# Minibinder design against mycothiol acetyltransferase

The target is mycothiol acetyltransferase from Alphaproteobacteria.

Target sequence: MIRRADQSDAPAIAELQQLTWREAYAGLLPTPLLDGLALPRLYRTWRAELIRQDGDLDLGIFIAETEDGKALGYATCGAATLQSQDLLGDGEIHQLYVRASHQGRGLGRALMLACSRWLLMRGLFSGGLWVVKGNERARAFYESIGGELIGDRRDSMQGWQIPVVGYGWEDLHELAGLESEVPSWL

Starting binder: LDPNATVDELLEMLRKGEGDARAIVFLMGRKLLAMPPTSAERIENRQKARDLIAEFRAKPTVETNRIVALLSQMLRETEPGSDMPSIV

Predicted structure:
Amino acid sequence: MIRRADQSDAPAIAELQQLTWREAYAGLLPTPLLDGLALPRLYRTWRAELIRQDGDLDLGIFIAETEDGKALGYATCGAATLQSQDLLGDGEIHQLYVRASHQGRGLGRALMLACSRWLLMRGLFSGGLWVVKGNERARAFYESIGGELIGDRRDSMQGWQIPVVGYGWEDLHELAGLESEVPSWL
Amino acid sequence: LDPNATVDELLEMLRKGEGDARAIVFLMGRKLLAMPPTSAERIENRQKARDLIAEFRAKPTVETNRIVALLSQMLRETEPGSDMPSIV
């Protein structure tokens, strides 16, 4: 089940970010960067982001959880950042992560659907995202749901230069068709 | 929206509630990013945006709260040395 997060979710999302980034990026991002994902800092970050969601009508933050409330993944989306808009268009999925133990159950597709519906409701009809270049599993997923490779760049993350590739959808309604028709390994 | 509008003109449009606030703030942010990160012009213009936020927070409305949110995001994105990664 996908729901929009609220301010009480900040601890759960901070823990999810720490766990999912270490799961996804071991061997892909610098070990010091992953070791630096300290929960107190992440909690402050997510508390601030969830407060900003209340004041920023374009920002959407979503949680994937079991029926009994266990948090398994999260996503954030909104207007494309100033540095992305020329390439990605109107909207951007900023983060999307699912616990390794629950990948392959359609949670990634469900989070993408929630983000695409949110962006469309906000009048953001095109969009895209950036994937770590070496993250072959994530790239295959985005390609499988119609993402087109539209460029690459290097992103700065805490002083580290990270090669990323961009995937775009000219019409986010393409993503709104993700209900359960396409197999998903996320 | 005139792509050659100055930051002062864009701020005045926001103060008057004229035009598309999202488009105005986006253009303002692109102009700031075109300035060197440590330039006096960029610093001054970012301060003018903070001043407008303070003006709107003194007399909040639904419309001005939206503009405050847009300006706050633009200021975060134009912070010198602050490139926040967006990766999935």

All structures here are computer models, and the effects on binding are predicted from them, not measured.

1. The starting binder is the first template, and with Arg30Tyr and Ser86Leu it is predicted to bind more weakly. In the template, Arg30 on helix 2 forms a salt bridge with target Asp86, and Ser86 in the C-terminal tail hydrogen-bonds to target Glu92 and His94. The variant cannot be placed reliably on the target. Losing either the charge at 30 or the small hydroxyl at 86 could be responsible.

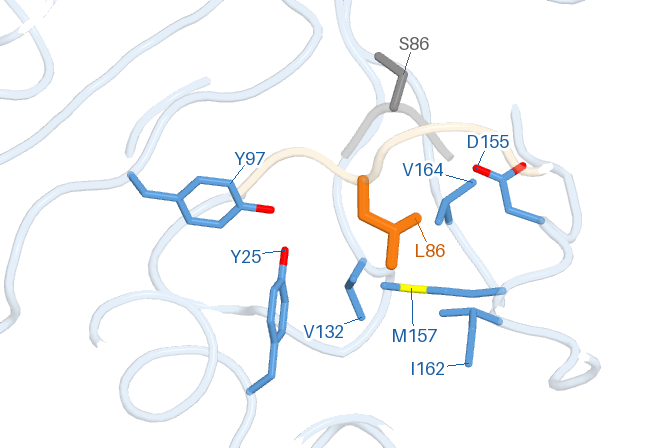
Ser86Leu near target Tyr25, Tyr97 and Met157, with the old side chain gray, the new one orange and target residues blue. The close-ups each come from a single predicted structure, whose polar contacts are dashed; the discussion ignores those that don't recur across predictions.

2. Asn65Thr, on helix 4, leaves predicted affinity about the same. Neither polar side chain keeps a contact with the target, and the change is not kept.

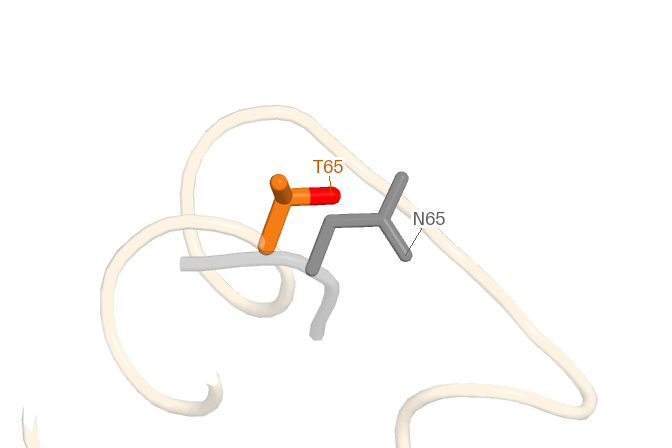
Asn65Thr, with no target residue close enough to draw.

3. With Ala23Glu on helix 2, the binder is predicted to bind about as tightly as the template. The added carboxylate, like the alanine before it, finds no lasting partner on the target. Ala23 stays.

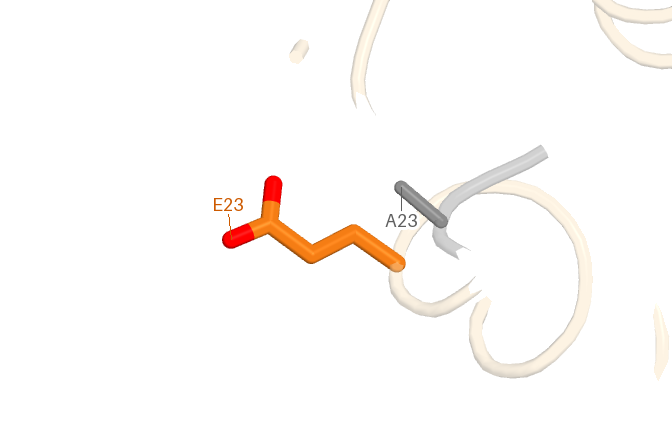
Ala23Glu, with no target residue in drawing range.

4. Arg22Ile and Pro85Tyr together decrease predicted affinity. Isoleucine cannot make the salt bridge from binder Arg22, on helix 2, to target Asp58. In the tail, Pro85 only grazes target Met157, though its ring may help shape the backbone. The variant's binding mode is uncertain, and the two effects cannot be separated.

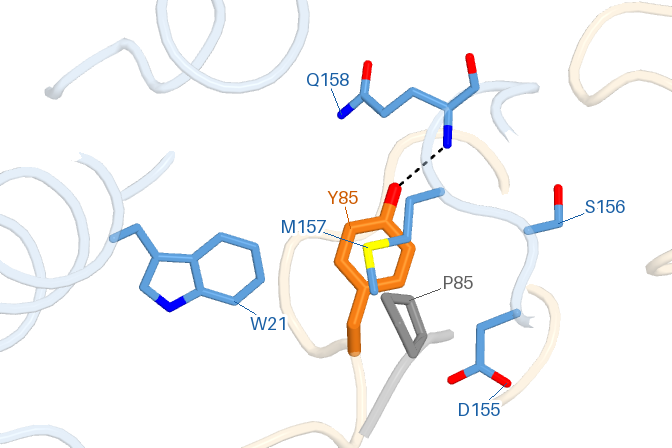
Pro85Tyr beside target Trp21, Asp155 and Met157.

5. The variant carrying Gly29Ile and Glu77His is predicted to bind more weakly. The template's Glu77, on helix 4, rests against target Thr81 and Leu82 and hydrogen-bonds to the Leu82 backbone. Gly29, on helix 2, just brushes the same leucine. Isoleucine may crowd this spot, or histidine may replace the carboxylate poorly, but there is no dependable model of the new contacts.

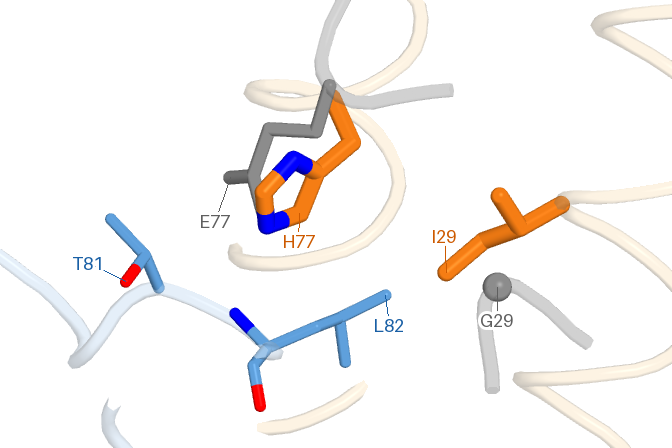
Glu77His and Gly29Ile with target Thr81 and Leu82.

6. Val88Ala, at the binder's C-terminus, makes little difference to predicted affinity. Valine nestles among target Ile93, Gln95, Leu96, Leu129, Val131 and Tyr142. Alanine reaches only Gln95 and Leu129 but retains the backbone hydrogen bond to target Trp130, while binder Arg66 gains contact with target Leu57. The backbone pairing may matter more than filling the pocket, or the new contact may compensate. The template keeps valine.

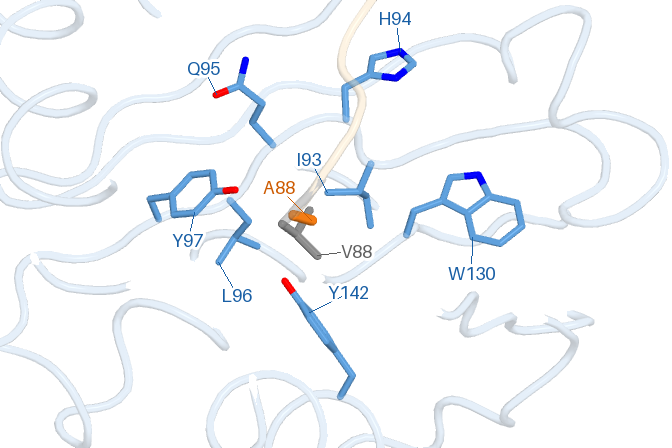
Val88Ala among target residues including Gln95, Trp130 and Tyr142.

7. When Ala5Leu is paired with Glu77Leu, predicted affinity decreases. Ala5, in the binder's N-terminal loop, has no stable target contact. Position 77 is thus the likelier cause, since a leucine side chain cannot hydrogen-bond to the backbone of target Leu82. How this variant sits on the target is unresolved.

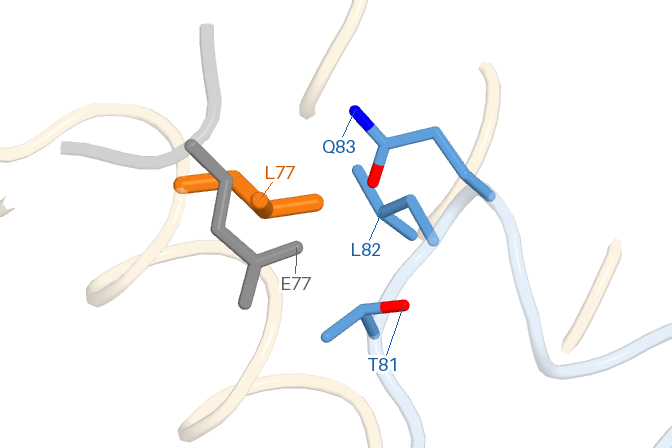
Glu77Leu with target Thr81, Leu82 and Gln83.

8. Arg22Ala with Pro85Gln gives a binder predicted to bind more weakly. As in variant 4, the binder gives up both the charge that pairs with target Asp58 and the tail's rigid proline, and no clear binding mode emerges. Either loss could account for the result.

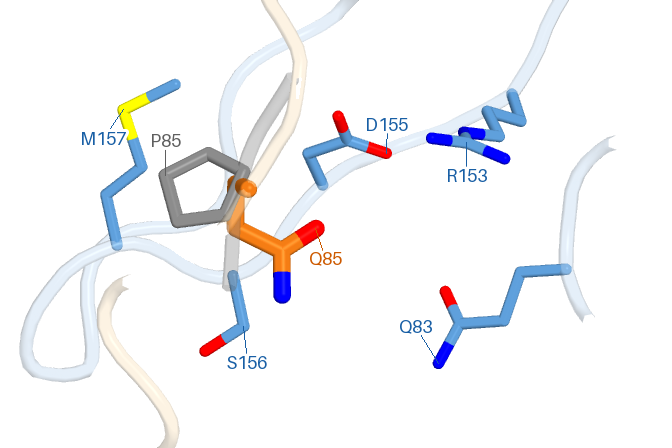
Pro85Gln near target Gln83, Arg153, Asp155 and Met157.

9. Glu77Met and Pro85Ala decrease predicted affinity sharply. Methionine has the length to reach target Thr81 and Leu82 but lacks the carboxylate, and alanine may loosen the tail near target Met157. The two costs may add up, although the modelled complex is too uncertain to show why the drop is so large.

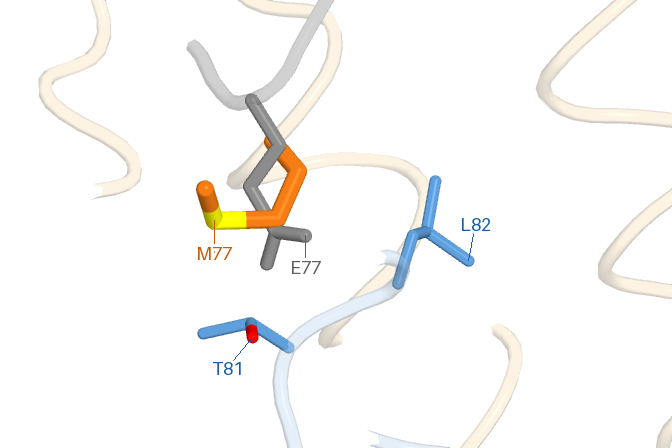
Glu77Met beside target Thr81 and Leu82.

10. Ala58Lys, on helix 3, leaves predicted affinity essentially unchanged. Neither the methyl group nor the long, charged lysine engages the target consistently, and the change is dropped.

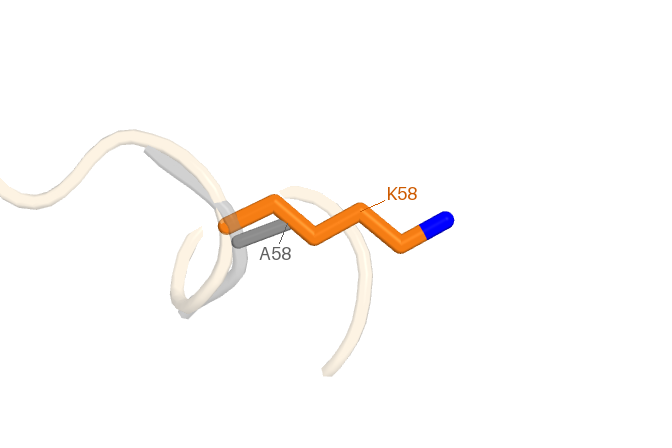
Ala58Lys, with the old binder laid onto the new pose and no target residue near enough to draw.

11. With Glu77Ala alone, the binder is predicted to bind more weakly. It has no well-defined placement, and alanine cannot supply the side-chain hydrogen bond to the backbone of target Leu82. This variant isolates position 77, suggesting that the missing carboxylate also contributes in variants 5, 7 and 9. The template is still the starting binder.

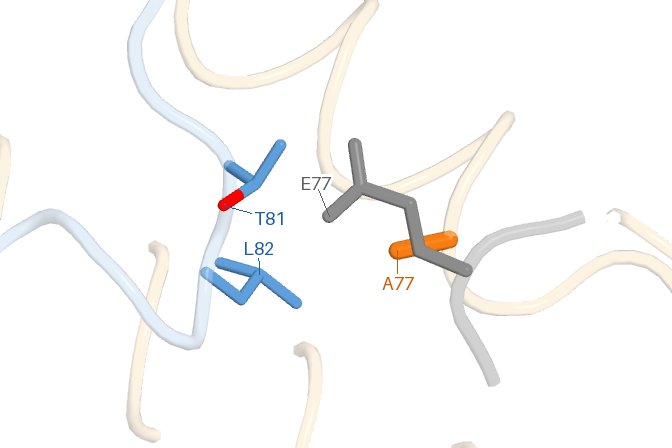
Glu77Ala with target Thr81 and Leu82.

12. Glu77Asp increases predicted affinity greatly. Aspartate preserves the packing against target Thr81 and Leu82 and the hydrogen bond to the Leu82 backbone, but it is a methylene shorter, and the binder shifts on the target. Binder Arg22 leaves target Asp58 for a salt bridge with Asp90 and a hydrogen bond to the Gly89 backbone, and binder Arg50 meets target Asp56. The salt bridge from binder Arg30 to target Asp86 is lost, as is the hydrogen bond from binder Ser86 to target His94. The same acidic group on a shorter arm probably seats the whole binder better. This variant becomes the template.

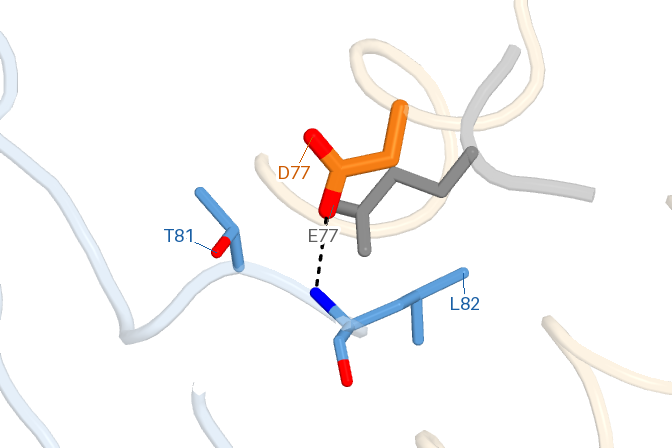
Glu77Asp with target Thr81 and Leu82.

13. The Phe26Val variant is predicted to bind much more weakly than the new template. From helix 2, the phenyl ring lies against target Ala80, Leu82 and Gln85, next to the patch held by binder Asp77. Valine is probably too short to cover this surface, and it is less suited to a helix. The variant's own contacts cannot be assigned with confidence, and Phe26 stays.

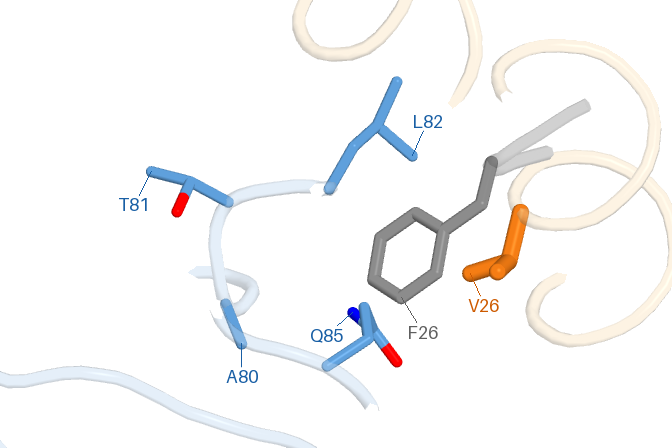
Phe26Val facing target Ala80, Thr81, Leu82 and Gln85.

14. After Leu71Ile on helix 4, predicted affinity holds about level. Neither isomer has a persistent target contact. Elsewhere, binder Gln73 and Ser86 gain hydrogen bonds to target His94, while binder Leu33 leaves target Leu82 and binder Asp83 loses a salt bridge with target Arg41. These shifts may cancel, and the template is unchanged.

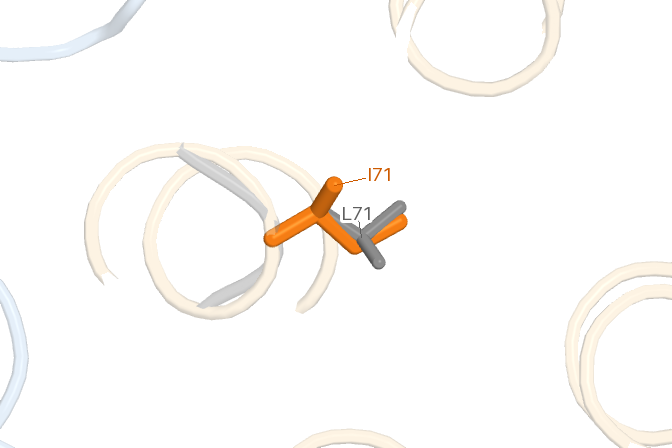
Leu71Ile, with no target residue close enough to show.

15. With Gln73Thr, also on helix 4, the binder is predicted to bind about as tightly as before. Glutamine touches target Ala79, Thr81 and His94. The shorter threonine gives up His94 but adds a hydrogen bond to the Ala79 backbone, and binder Arg76 now hydrogen-bonds to target His94. Salt bridges from binder Arg57 to target Asp58 and from binder Glu79 to target Arg52 disappear. The trade appears even, and Gln73 is retained.

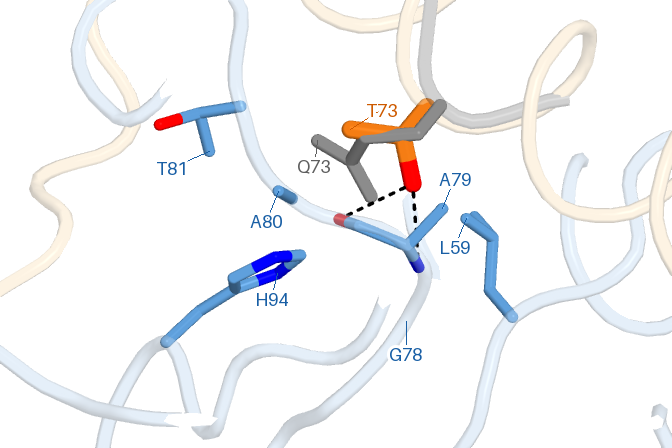
Gln73Thr among target residues including Ala79, Thr81 and His94.

16. Glu79Asp and Ser82Tyr, in the loop after helix 4, together increase predicted affinity. Binder Glu79 forms a salt bridge with target Arg52, which the shorter aspartate no longer holds. At position 82, where serine has no regular partner, tyrosine lies against target Glu49 and Arg52 and hydrogen-bonds to Glu49. Binder Arg50 moves its packing from target Asp56 to Leu57, binder Val62 meets target Phe125, and binder Gln73 hydrogen-bonds to target His94. Binder Leu33 and Val68 lose their contacts with target Leu82 and Asp58, respectively. Tyrosine's broad ring and hydroxyl plausibly explain the gain, but neither change is tested alone. Both pass into the template.

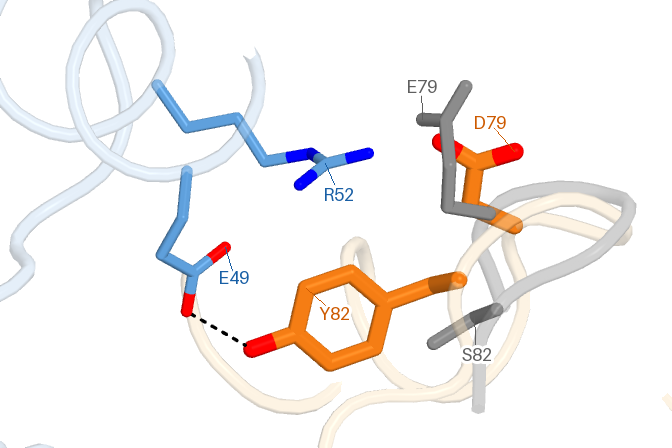
Ser82Tyr and Glu79Asp with target Glu49 and Arg52.

17. Arg22Leu and Arg66Gln yield a variant predicted to bind more weakly. Both of the template's arginines form salt bridges with target Asp90, and Arg22 also hydrogen-bonds to the backbone of target Gln85, Leu88 and Gly89. Leucine merely rests against target Asp86 and Gly89, while glutamine touches target Gly123 and offers Asp90 only a hydrogen bond. Binder Arg50 and Arg57 also lose their bonds to target Asp56, although binder Arg76 gains a salt bridge there. Removing positive charge around Asp90 is the likely cost, with each change's share unknown. Neither is kept.

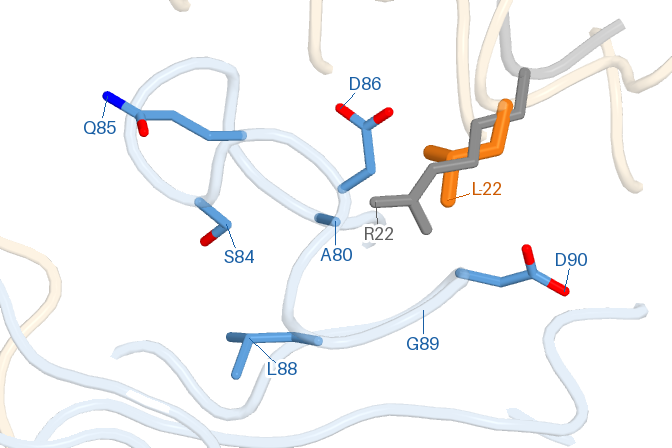
Arg22Leu near target Gln85, Asp86, Gly89 and Asp90.

The best design is variant 16, which carries Glu77Asp, Glu79Asp and Ser82Tyr. Its interface is modelled with confidence, and it is predicted to bind much more tightly than the starting binder.

Final sequence: LDPNATVDELLEMLRKGEGDARAIVFLMGRKLLAMPPTSAERIENRQKARDLIAEFRAKPTVETNRIVALLSQMLRDTDPGYDMPSIV

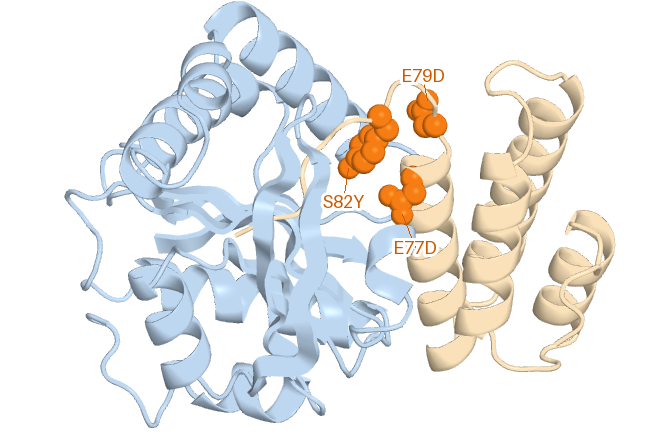
The final complex, with the target pale blue, the binder pale orange and side chains that differ from the start as orange spheres.

The predictions favor a binder that holds the region around target Leu82 with a short carboxylate at position 77 and a large hydrophobic ring at 26. These positions have the clearest evidence from single changes: aspartate is strongly preferred to glutamate at 77, and phenylalanine to valine at 26. With support only from paired changes, the predictions also favor binder arginines at 22 and 66 facing target Asp90, and tyrosine at 82, accompanied by Asp79, against target Glu49 and Arg52.

In the final model, binder Arg50 and Arg57 pair with target Asp56 and Asp58, though neither position is varied. The binder's tail supplies a small hydroxyl at 86 for target Glu92 and His94, and hydrophobic Ile87 for target Trp21, Tyr25 and Met157. Its backbone pairs with target His94 and Trp130, with either valine or alanine serving at 88.

The changes to avoid are those that remove the acid at 77, shrink Phe26 or strip the positive charge facing target Asp90. Replacing binder Pro85 also warrants caution, although its role is never isolated. Threonine is tolerated at 73, and the changes tried at the non-contacting positions 23, 58, 65 and 71 offer no predicted gain.